# An antibody Fv against a pentapeptide repeat protein

A loop glutamate, met by both the heavy and light chains, marks this site on the target, a pentapeptide repeat protein from Pseudomonadota.

Target: MQVQIDSQTFDRTLPSTTGWEENSFWYCTFTGLNEEGGSIDSAFLSCKFAHCEWYWGLFNMAVFVGVKFTDCTFRGTSFAGCKFVECEFVRCHFTTDNLGGSCSFNDTRWYSCSQSGTRGIEHVFKDAF

Starting Fv: VH: QVQLQESGPGLVKPSETLSLTCTVSGFNILTQRWHWVRQAPGKGLEWLGVIKGPDKALYNTPFTSRLTISVDTSKNQFSLKLSSVTAADTAVYYCARLGSTYFDHWGQGTLVTVSS VL: EIVLTQSPDFQSVTPKEKVTITCRASQSVGSKLHWYQQKPDQSPKLLIKHASNLVSGIPSRFSGSGSGTDFTLTINSLEAEDAATYYCQQGRRLLRTFGQGTKLEIK

Modelled complex:
Amino acid sequence: MQVQIDSQTFDRTLPSTTGWEENSFWYCTFTGLNEEGGSIDSAFLSCKFAHCEWYWGLFNMAVFVGVKFTDCTFRGTSFAGCKFVECEFVRCHFTTDNLGGSCSFNDTRWYSCSQSGTRGIEHVFKDAF
Amino acid sequence: QVQLQESGPGLVKPSETLSLTCTVSGFNILTQRWHWVRQAPGKGLEWLGVIKGPDKALYNTPFTSRLTISVDTSKNQFSLKLSSVTAADTAVYYCARLGSTYFDHWGQGTLVTVSS
Amino acid sequence: EIVLTQSPDFQSVTPKEKVTITCRASQSVGSKLHWYQQKPDQSPKLLIKHASNLVSGIPSRFSGSGSGTDFTLTINSLEAEDAATYYCQQGRRLLRTFGQGTKLEIK
Repeated sequence: MQVQIDSQTFDRTLPSTTGWEENSFWYCTFTGLNEEGGSIDSAFLSCKFAHCEWYWGLFNMAVFVGVKFTDCTFRGTSFAGCKFVECEFVRCHFTTDNLGGSCSFNDTRWYSCSQSGTRGIEHVFKDAF
Repeated sequence: QVQLQESGPGLVKPSETLSLTCTVSGFNILTQRWHWVRQAPGKGLEWLGVIKGPDKALYNTPFTSRLTISVDTSKNQFSLKLSSVTAADTAVYYCARLGSTYFDHWGQGTLVTVSS
Repeated sequence: EIVLTQSPDFQSVTPKEKVTITCRASQSVGSKLHWYQQKPDQSPKLLIKHASNLVSGIPSRFSGSGSGTDFTLTINSLEAEDAATYYCQQGRRLLRTFGQGTKLEIK
């Protein structure tokens, strides 16, 4: 069931009534999340992520519009069929998992995004400008 | 609609390699996390491992020396090979898809018996 | 590794009674605790996701509660078709684990 979630702040965890599957988040803030191995197929509009980490995550057909990521880390995380529209990445790290595996981007599109102090996707991110 | 179907021999001799294939329909196999889970007769569910792409697999600790999970993207299939099997490896083997952090799709399971 | 311990291992139950099954995690899993039903010769079927979210199509007599390390699956007014084995599964760590199972049989 798809739900629109408006103007909520999530600190370190999502409540049990909220999940990553088939939701849309509008004007939400996510702080200090630490996610392992989950699949995310939600839409995020005008959201903020701060100090979040994904280990072996899968963003599956996820859509990010006007989203700011600050001090977030993505370790061995896959982005499949995702879209990043007018997103900003500040001091983010796209790095390897414990097995040396890098993040991957398959069929992922970048439109009018920016970055500062972000590492691990310079070549991919430059193409998005 | 995602559908999973296990296939492979139902009988394997001790010391040989158990080999199973899961055929996936409804998704590109590289865009999801695919798991193997088994269940010995009368016992609980035992997670075996996961694969997310052709070169990235994680195995449950007891199986790291005997288990290989691989993917064939051209056939939209992923496979399990378990070497040096014994009677303790007799089980129903399931392939499964991870949705969020739970298994939302399961194959029907296939019984593999290890017997002389 | 996160170990999940279910209680009881087995219970013989009478229809229309309330049944409670517990799952205890060796370390916190937040709300990433999920419940499955498995009938003989069938694949597991997801009942409850995220500790308390009833999956679409599952009867409302099933409910889940808990967070952190202690979780409960409740069947209010048991039906005969609820005779099955029930498993909890944690989604907090990449290495997924299941509880040992709780078998419910009809008296």

Numbering runs sequentially along each chain. The structures and binding effects are a prediction model's plausible guesses, and none is measured.

That glutamate, target Glu21, faces light Lys49, light His50 and heavy Tyr102. Elsewhere, CDR-H2 and CDR-L3 gather around target Trp56. Each variant is made from the reference, the best design so far.

## Light R92L + L94K

In CDR-L3, Arg92 grazes target Asn34 and Glu36, while Leu94 lies against target Tyr55 and Trp56 and hydrogen-bonds to Glu36 through its backbone. Against the reference, the pair is predicted to be worse and is dropped. No reliable pose emerges. Putting a charge against aromatic rings may be costly, but the mutations cannot be separated.

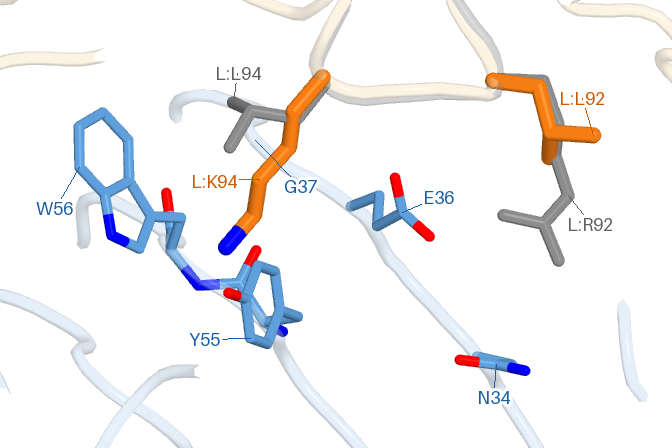
Light R92L + L94K overlaid on the reference pose near target Glu36, Tyr55 and Trp56, with old side chains gray, new ones orange and target residues blue. These views use one predicted model apiece and draw its polar contacts as dashes; the text counts only contacts that most of the models share.

## Light H50N

His50 in CDR-L2 rests on target Ser16 and hydrogen-bonds to Glu21. With H50N installed, the binder is expected to prove inferior, so histidine stays. The pose is uncertain, but the shorter asparagine probably cannot span both partners.

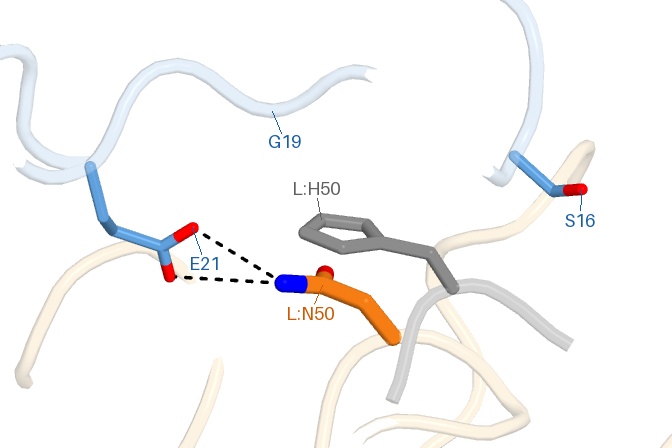
Light H50N beside target Ser16, Gly19 and Glu21.

## Heavy L58Y + L98Y

Leu58 in CDR-H2 brushes target Trp56, and Leu98 in CDR-H3 brushes target Gly37 and Ser39. Here the tyrosines lower predicted binding, and both leucines remain. The complex cannot be placed confidently. Either ring, or both, may be too bulky.

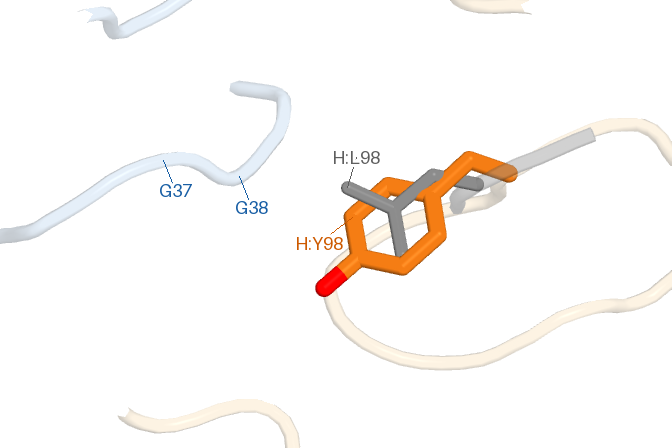
Heavy L98Y beside target Gly37 and Gly38.

## Light S52T + N53V

In CDR-L2, Ser52 just reaches target Ser16, whose backbone hydrogen-bonds to light Asn53. Relative to the reference, the pair is computed to be better and is carried forward. Thr52 now hydrogen-bonds to Ser16, while Val53 skims target Ser16 and Thr17. The relocated bond may have better geometry, though neither mutation can be credited alone.

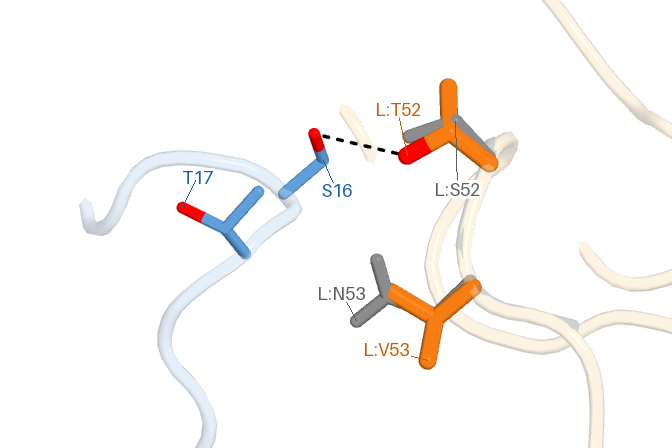
Light S52T + N53V beside target Ser16 and Thr17.

## Light H50Y

Tyrosine replaces the histidine that spans target Ser16 and Glu21. With H50Y in place, the binder is predicted to be far inferior, and the reference stands. There is no dependable pose. Since both smaller and larger replacements lose, histidine's particular size and bonding geometry seem to matter.

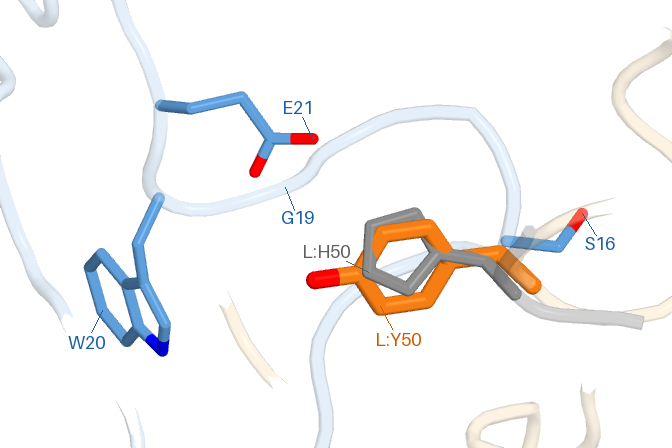
Light H50Y beside target Ser16, Trp20 and Glu21.

## Heavy Y102H

Tyr102 in CDR-H3 leans on target Glu21 and hydrogen-bonds to it. Here Y102H keeps modelled binding about steady and is not adopted. Histidine only grazes the glutamate, which suggests that the tyrosine's hydrogen bond is dispensable.

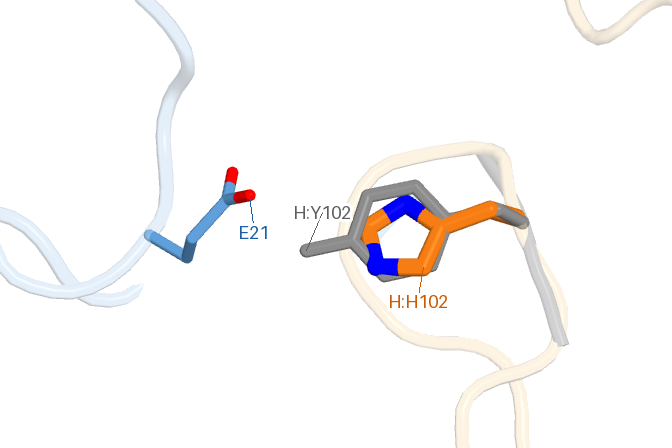
Heavy Y102H beside target Glu21.

## Heavy Y102R

The same tyrosine against target Glu21 now becomes arginine. Against the reference, the prediction is far worse, so tyrosine stays. No convincing pose appears, despite the complementary charge. Given the histidine result, this position probably prefers a ring to a long, flexible cation.

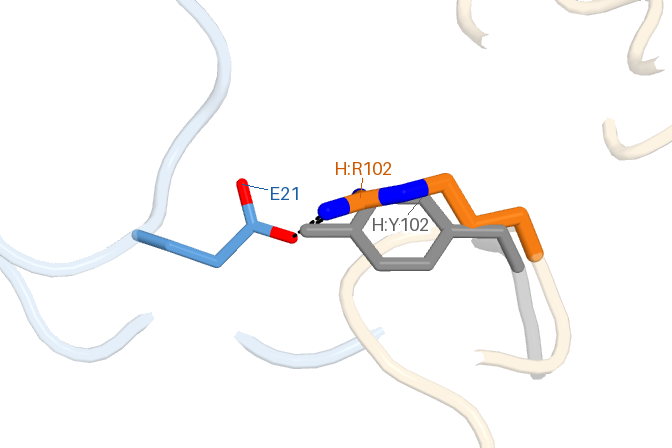
Heavy Y102R beside target Glu21.

## Heavy T31S

Thr31 in CDR-H1 sits against Ala80 on a target strand. With T31S installed, the binder is expected to be roughly equivalent, and the reference is unchanged. Ser31 hydrogen-bonds through its backbone to target Asn60 but gives up the alanine contact, perhaps an even trade.

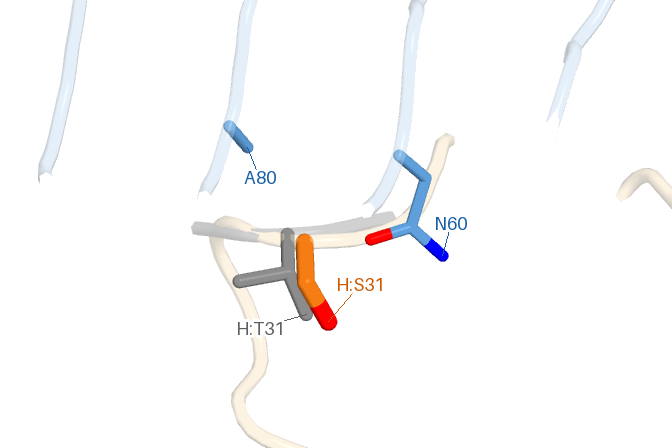
Heavy T31S beside target Asn60 and Ala80.

## Heavy G99R

Gly99 in CDR-H3 has no persistent contact with the target. Here G99R raises predicted binding and joins the reference. Arginine lies along target Glu21 and Glu22 and forms salt bridges with Glu22 and Asp41. Heavy Ser100 adds a backbone hydrogen bond to target Ser39, while heavy Lys56 leaves target Gly101. The gain likely comes from reaching carboxylates the binder had left unpaired.

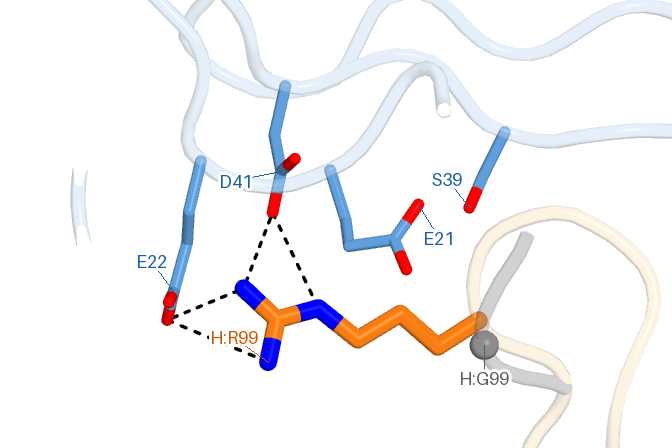
Heavy G99R beside target Glu21, Glu22, Ser39 and Asp41.

## Heavy T31N

Thr31, still against target Ala80, becomes asparagine. Compared with the reference, T31N is modelled as better and is kept. Asn31 makes the backbone hydrogen bond to target Asn60 while retaining Ala80, and heavy Lys56 regains target Gly101. Combining the bond with packing, which serine does not do, may explain the difference.

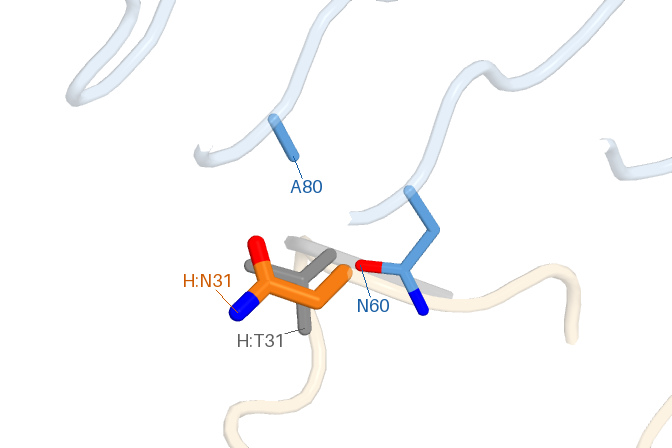
Heavy T31N beside target Asn60 and Ala80.

## Light K49N

Lys49, a framework residue, forms a salt bridge with target Glu21. With K49N installed, the binder is expected to prove far inferior, so lysine stays. Asparagine makes no lasting contact, and light His50 also loses its hydrogen bond to Glu21, although heavy Ser100 now touches that glutamate. The lysine probably both balances the charge and positions the carboxylate for histidine.

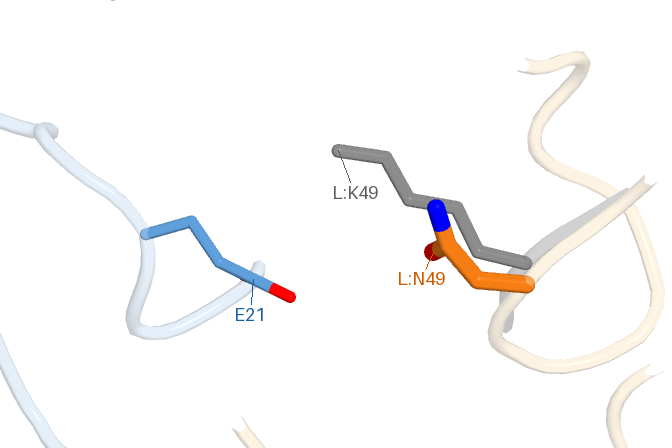
Light K49N beside target Glu21.

## Heavy S100R

Ser100 in CDR-H3 hydrogen-bonds to target Ser39, main chain to main chain. Here S100R sharply lowers computed binding and is discarded. The pose is unresolved. Arginine may not fit where the backbones approach so closely, even with acidic residues nearby.

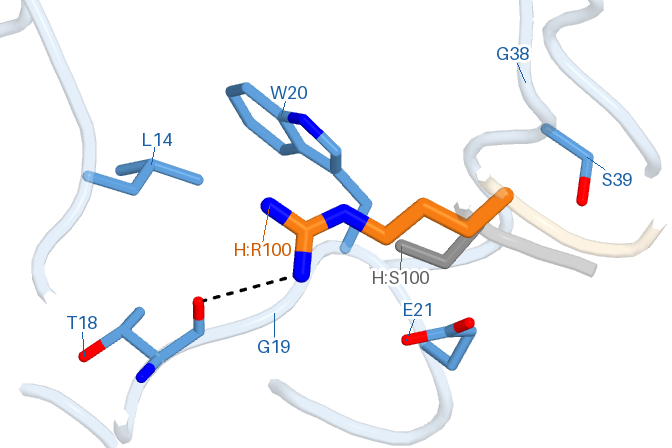
Heavy S100R beside target Trp20, Glu21, Gly38 and Ser39.

## Heavy R33Q

Arg33 in CDR-H1 hydrogen-bonds to target Ser78 and the Gly57 backbone, and rests on target Leu58. Against the reference, R33Q is predicted to be far better and is carried forward.

Glutamine keeps the leucine contact but bonds instead to target Ser39 and the backbone of Gly37 and Gly38. Heavy Lys52 takes over target Gly57 and Ser78, and heavy Gln32 gains a hydrogen bond to target Asn60. In exchange, Lys52 loses a salt bridge with target Asp97, and heavy Lys56 releases target Trp56 and Leu99. The shorter amide, both donor and acceptor, seems to suit the glycine-rich loop while leaving arginine's former partners available to lysine.

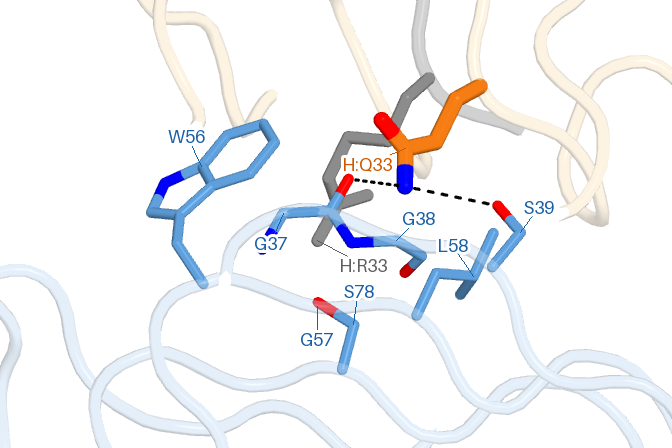
Heavy R33Q among target Gly37, Gly38, Ser39, Gly57, Leu58 and Ser78.

## Heavy A57I

Ala57 in CDR-H2 makes only glancing contact with target Trp56. With A57I in place, the binder is modelled as about equivalent, and alanine remains. Isoleucine likewise only skims the ring, so its extra bulk apparently finds nothing to bury.

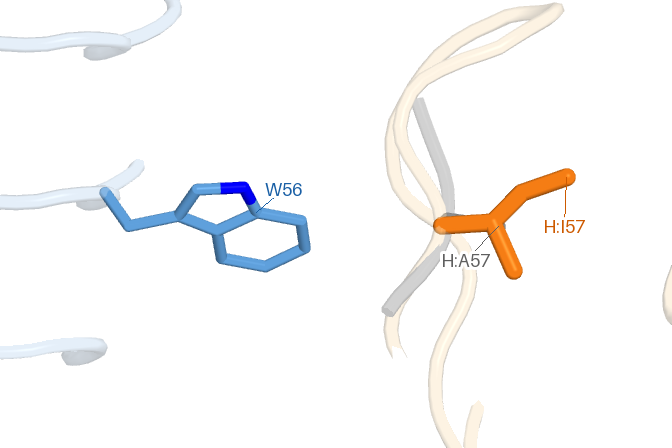
Heavy A57I beside target Trp56.

## Heavy N31I

In the current reference, Asn31 holds its backbone hydrogen bond to target Asn60 but no longer lies against Ala80. Here N31I leaves predicted binding about level, so asparagine stays. Isoleucine preserves the bond and adds packing against target Met61 and Ala80. The contacts do not explain why this brings no gain.

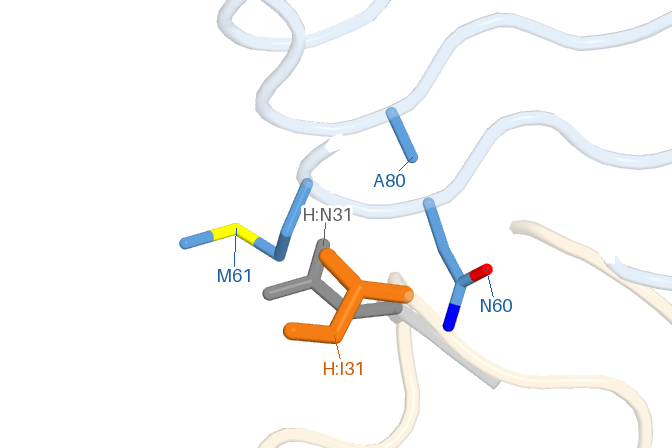
Heavy N31I beside target Asn60, Met61 and Ala80.

## Heavy S100I

Ser100 now touches and hydrogen-bonds to target Glu21, besides pairing with the Ser39 backbone. Relative to the reference, S100I is computed to be far worse and is dropped. Isoleucine keeps the backbone pairing and presses against target Trp20 and Glu21, but its side chain cannot bond to the carboxylate. Heavy Gln32 and Gln33 lose their bonds to target Asn60 and Ser39, respectively. Together with the arginine result, this suggests a need for a small, polar residue.

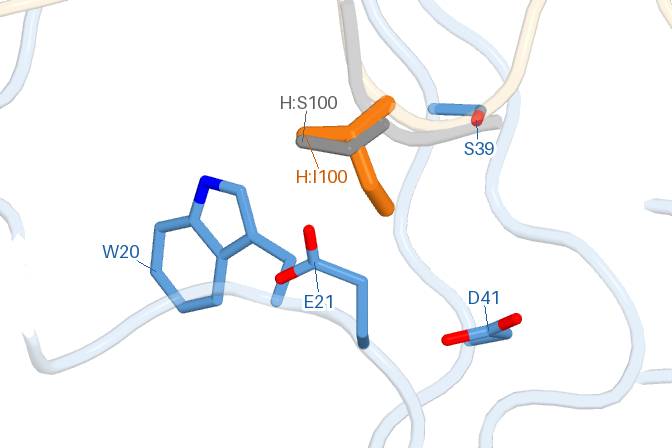
Heavy S100I beside target Trp20, Glu21, Ser39 and Asp41.

## Light S52T + N53V with heavy T31N + R33Q + G99R

The best design overall carries these mutations. It has a confidently modelled interface and is predicted to bind far better than the start.

Final Fv: VH: QVQLQESGPGLVKPSETLSLTCTVSGFNILNQQWHWVRQAPGKGLEWLGVIKGPDKALYNTPFTSRLTISVDTSKNQFSLKLSSVTAADTAVYYCARLRSTYFDHWGQGTLVTVSS VL: EIVLTQSPDFQSVTPKEKVTITCRASQSVGSKLHWYQQKPDQSPKLLIKHATVLVSGIPSRFSGSGSGTDFTLTINSLEAEDAATYYCQQGRRLLRTFGQGTKLEIK

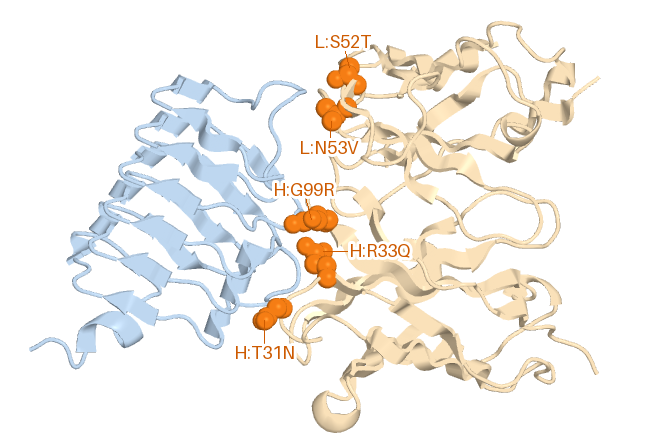
The whole final complex, with the target pale blue, the binder pale orange and side chains that differ from the start as orange spheres.

## What this target wants

At the acidic patch, the predictions favor precisely placed positive charge: light Lys49 for target Glu21, and heavy Arg99 for target Glu22 and Asp41. Around Glu21 they also prefer histidine at light 50, a small serine at heavy 100 and a ring at heavy 102.

Along target Gly37 to Ser39, they favor a neutral amide at heavy 33, with heavy Lys52 serving target Gly57 and Ser78. Heavy 31 reaches target Asn60 through its backbone and accepts asparagine or isoleucine, while light Thr52 and Val53 are favored as a pair. In the final model, aliphatic heavy Val50, heavy Leu58 and light Leu94 cover target Trp56, and light Lys32 and Arg93 pair with target Glu35 and Glu36, though none of these is varied alone.

The predictions argue against trading light Lys49 for a short neutral residue, resizing light His50, enlarging heavy Ser100, or adding arginine, as at heavy 102, merely because a carboxylate is near.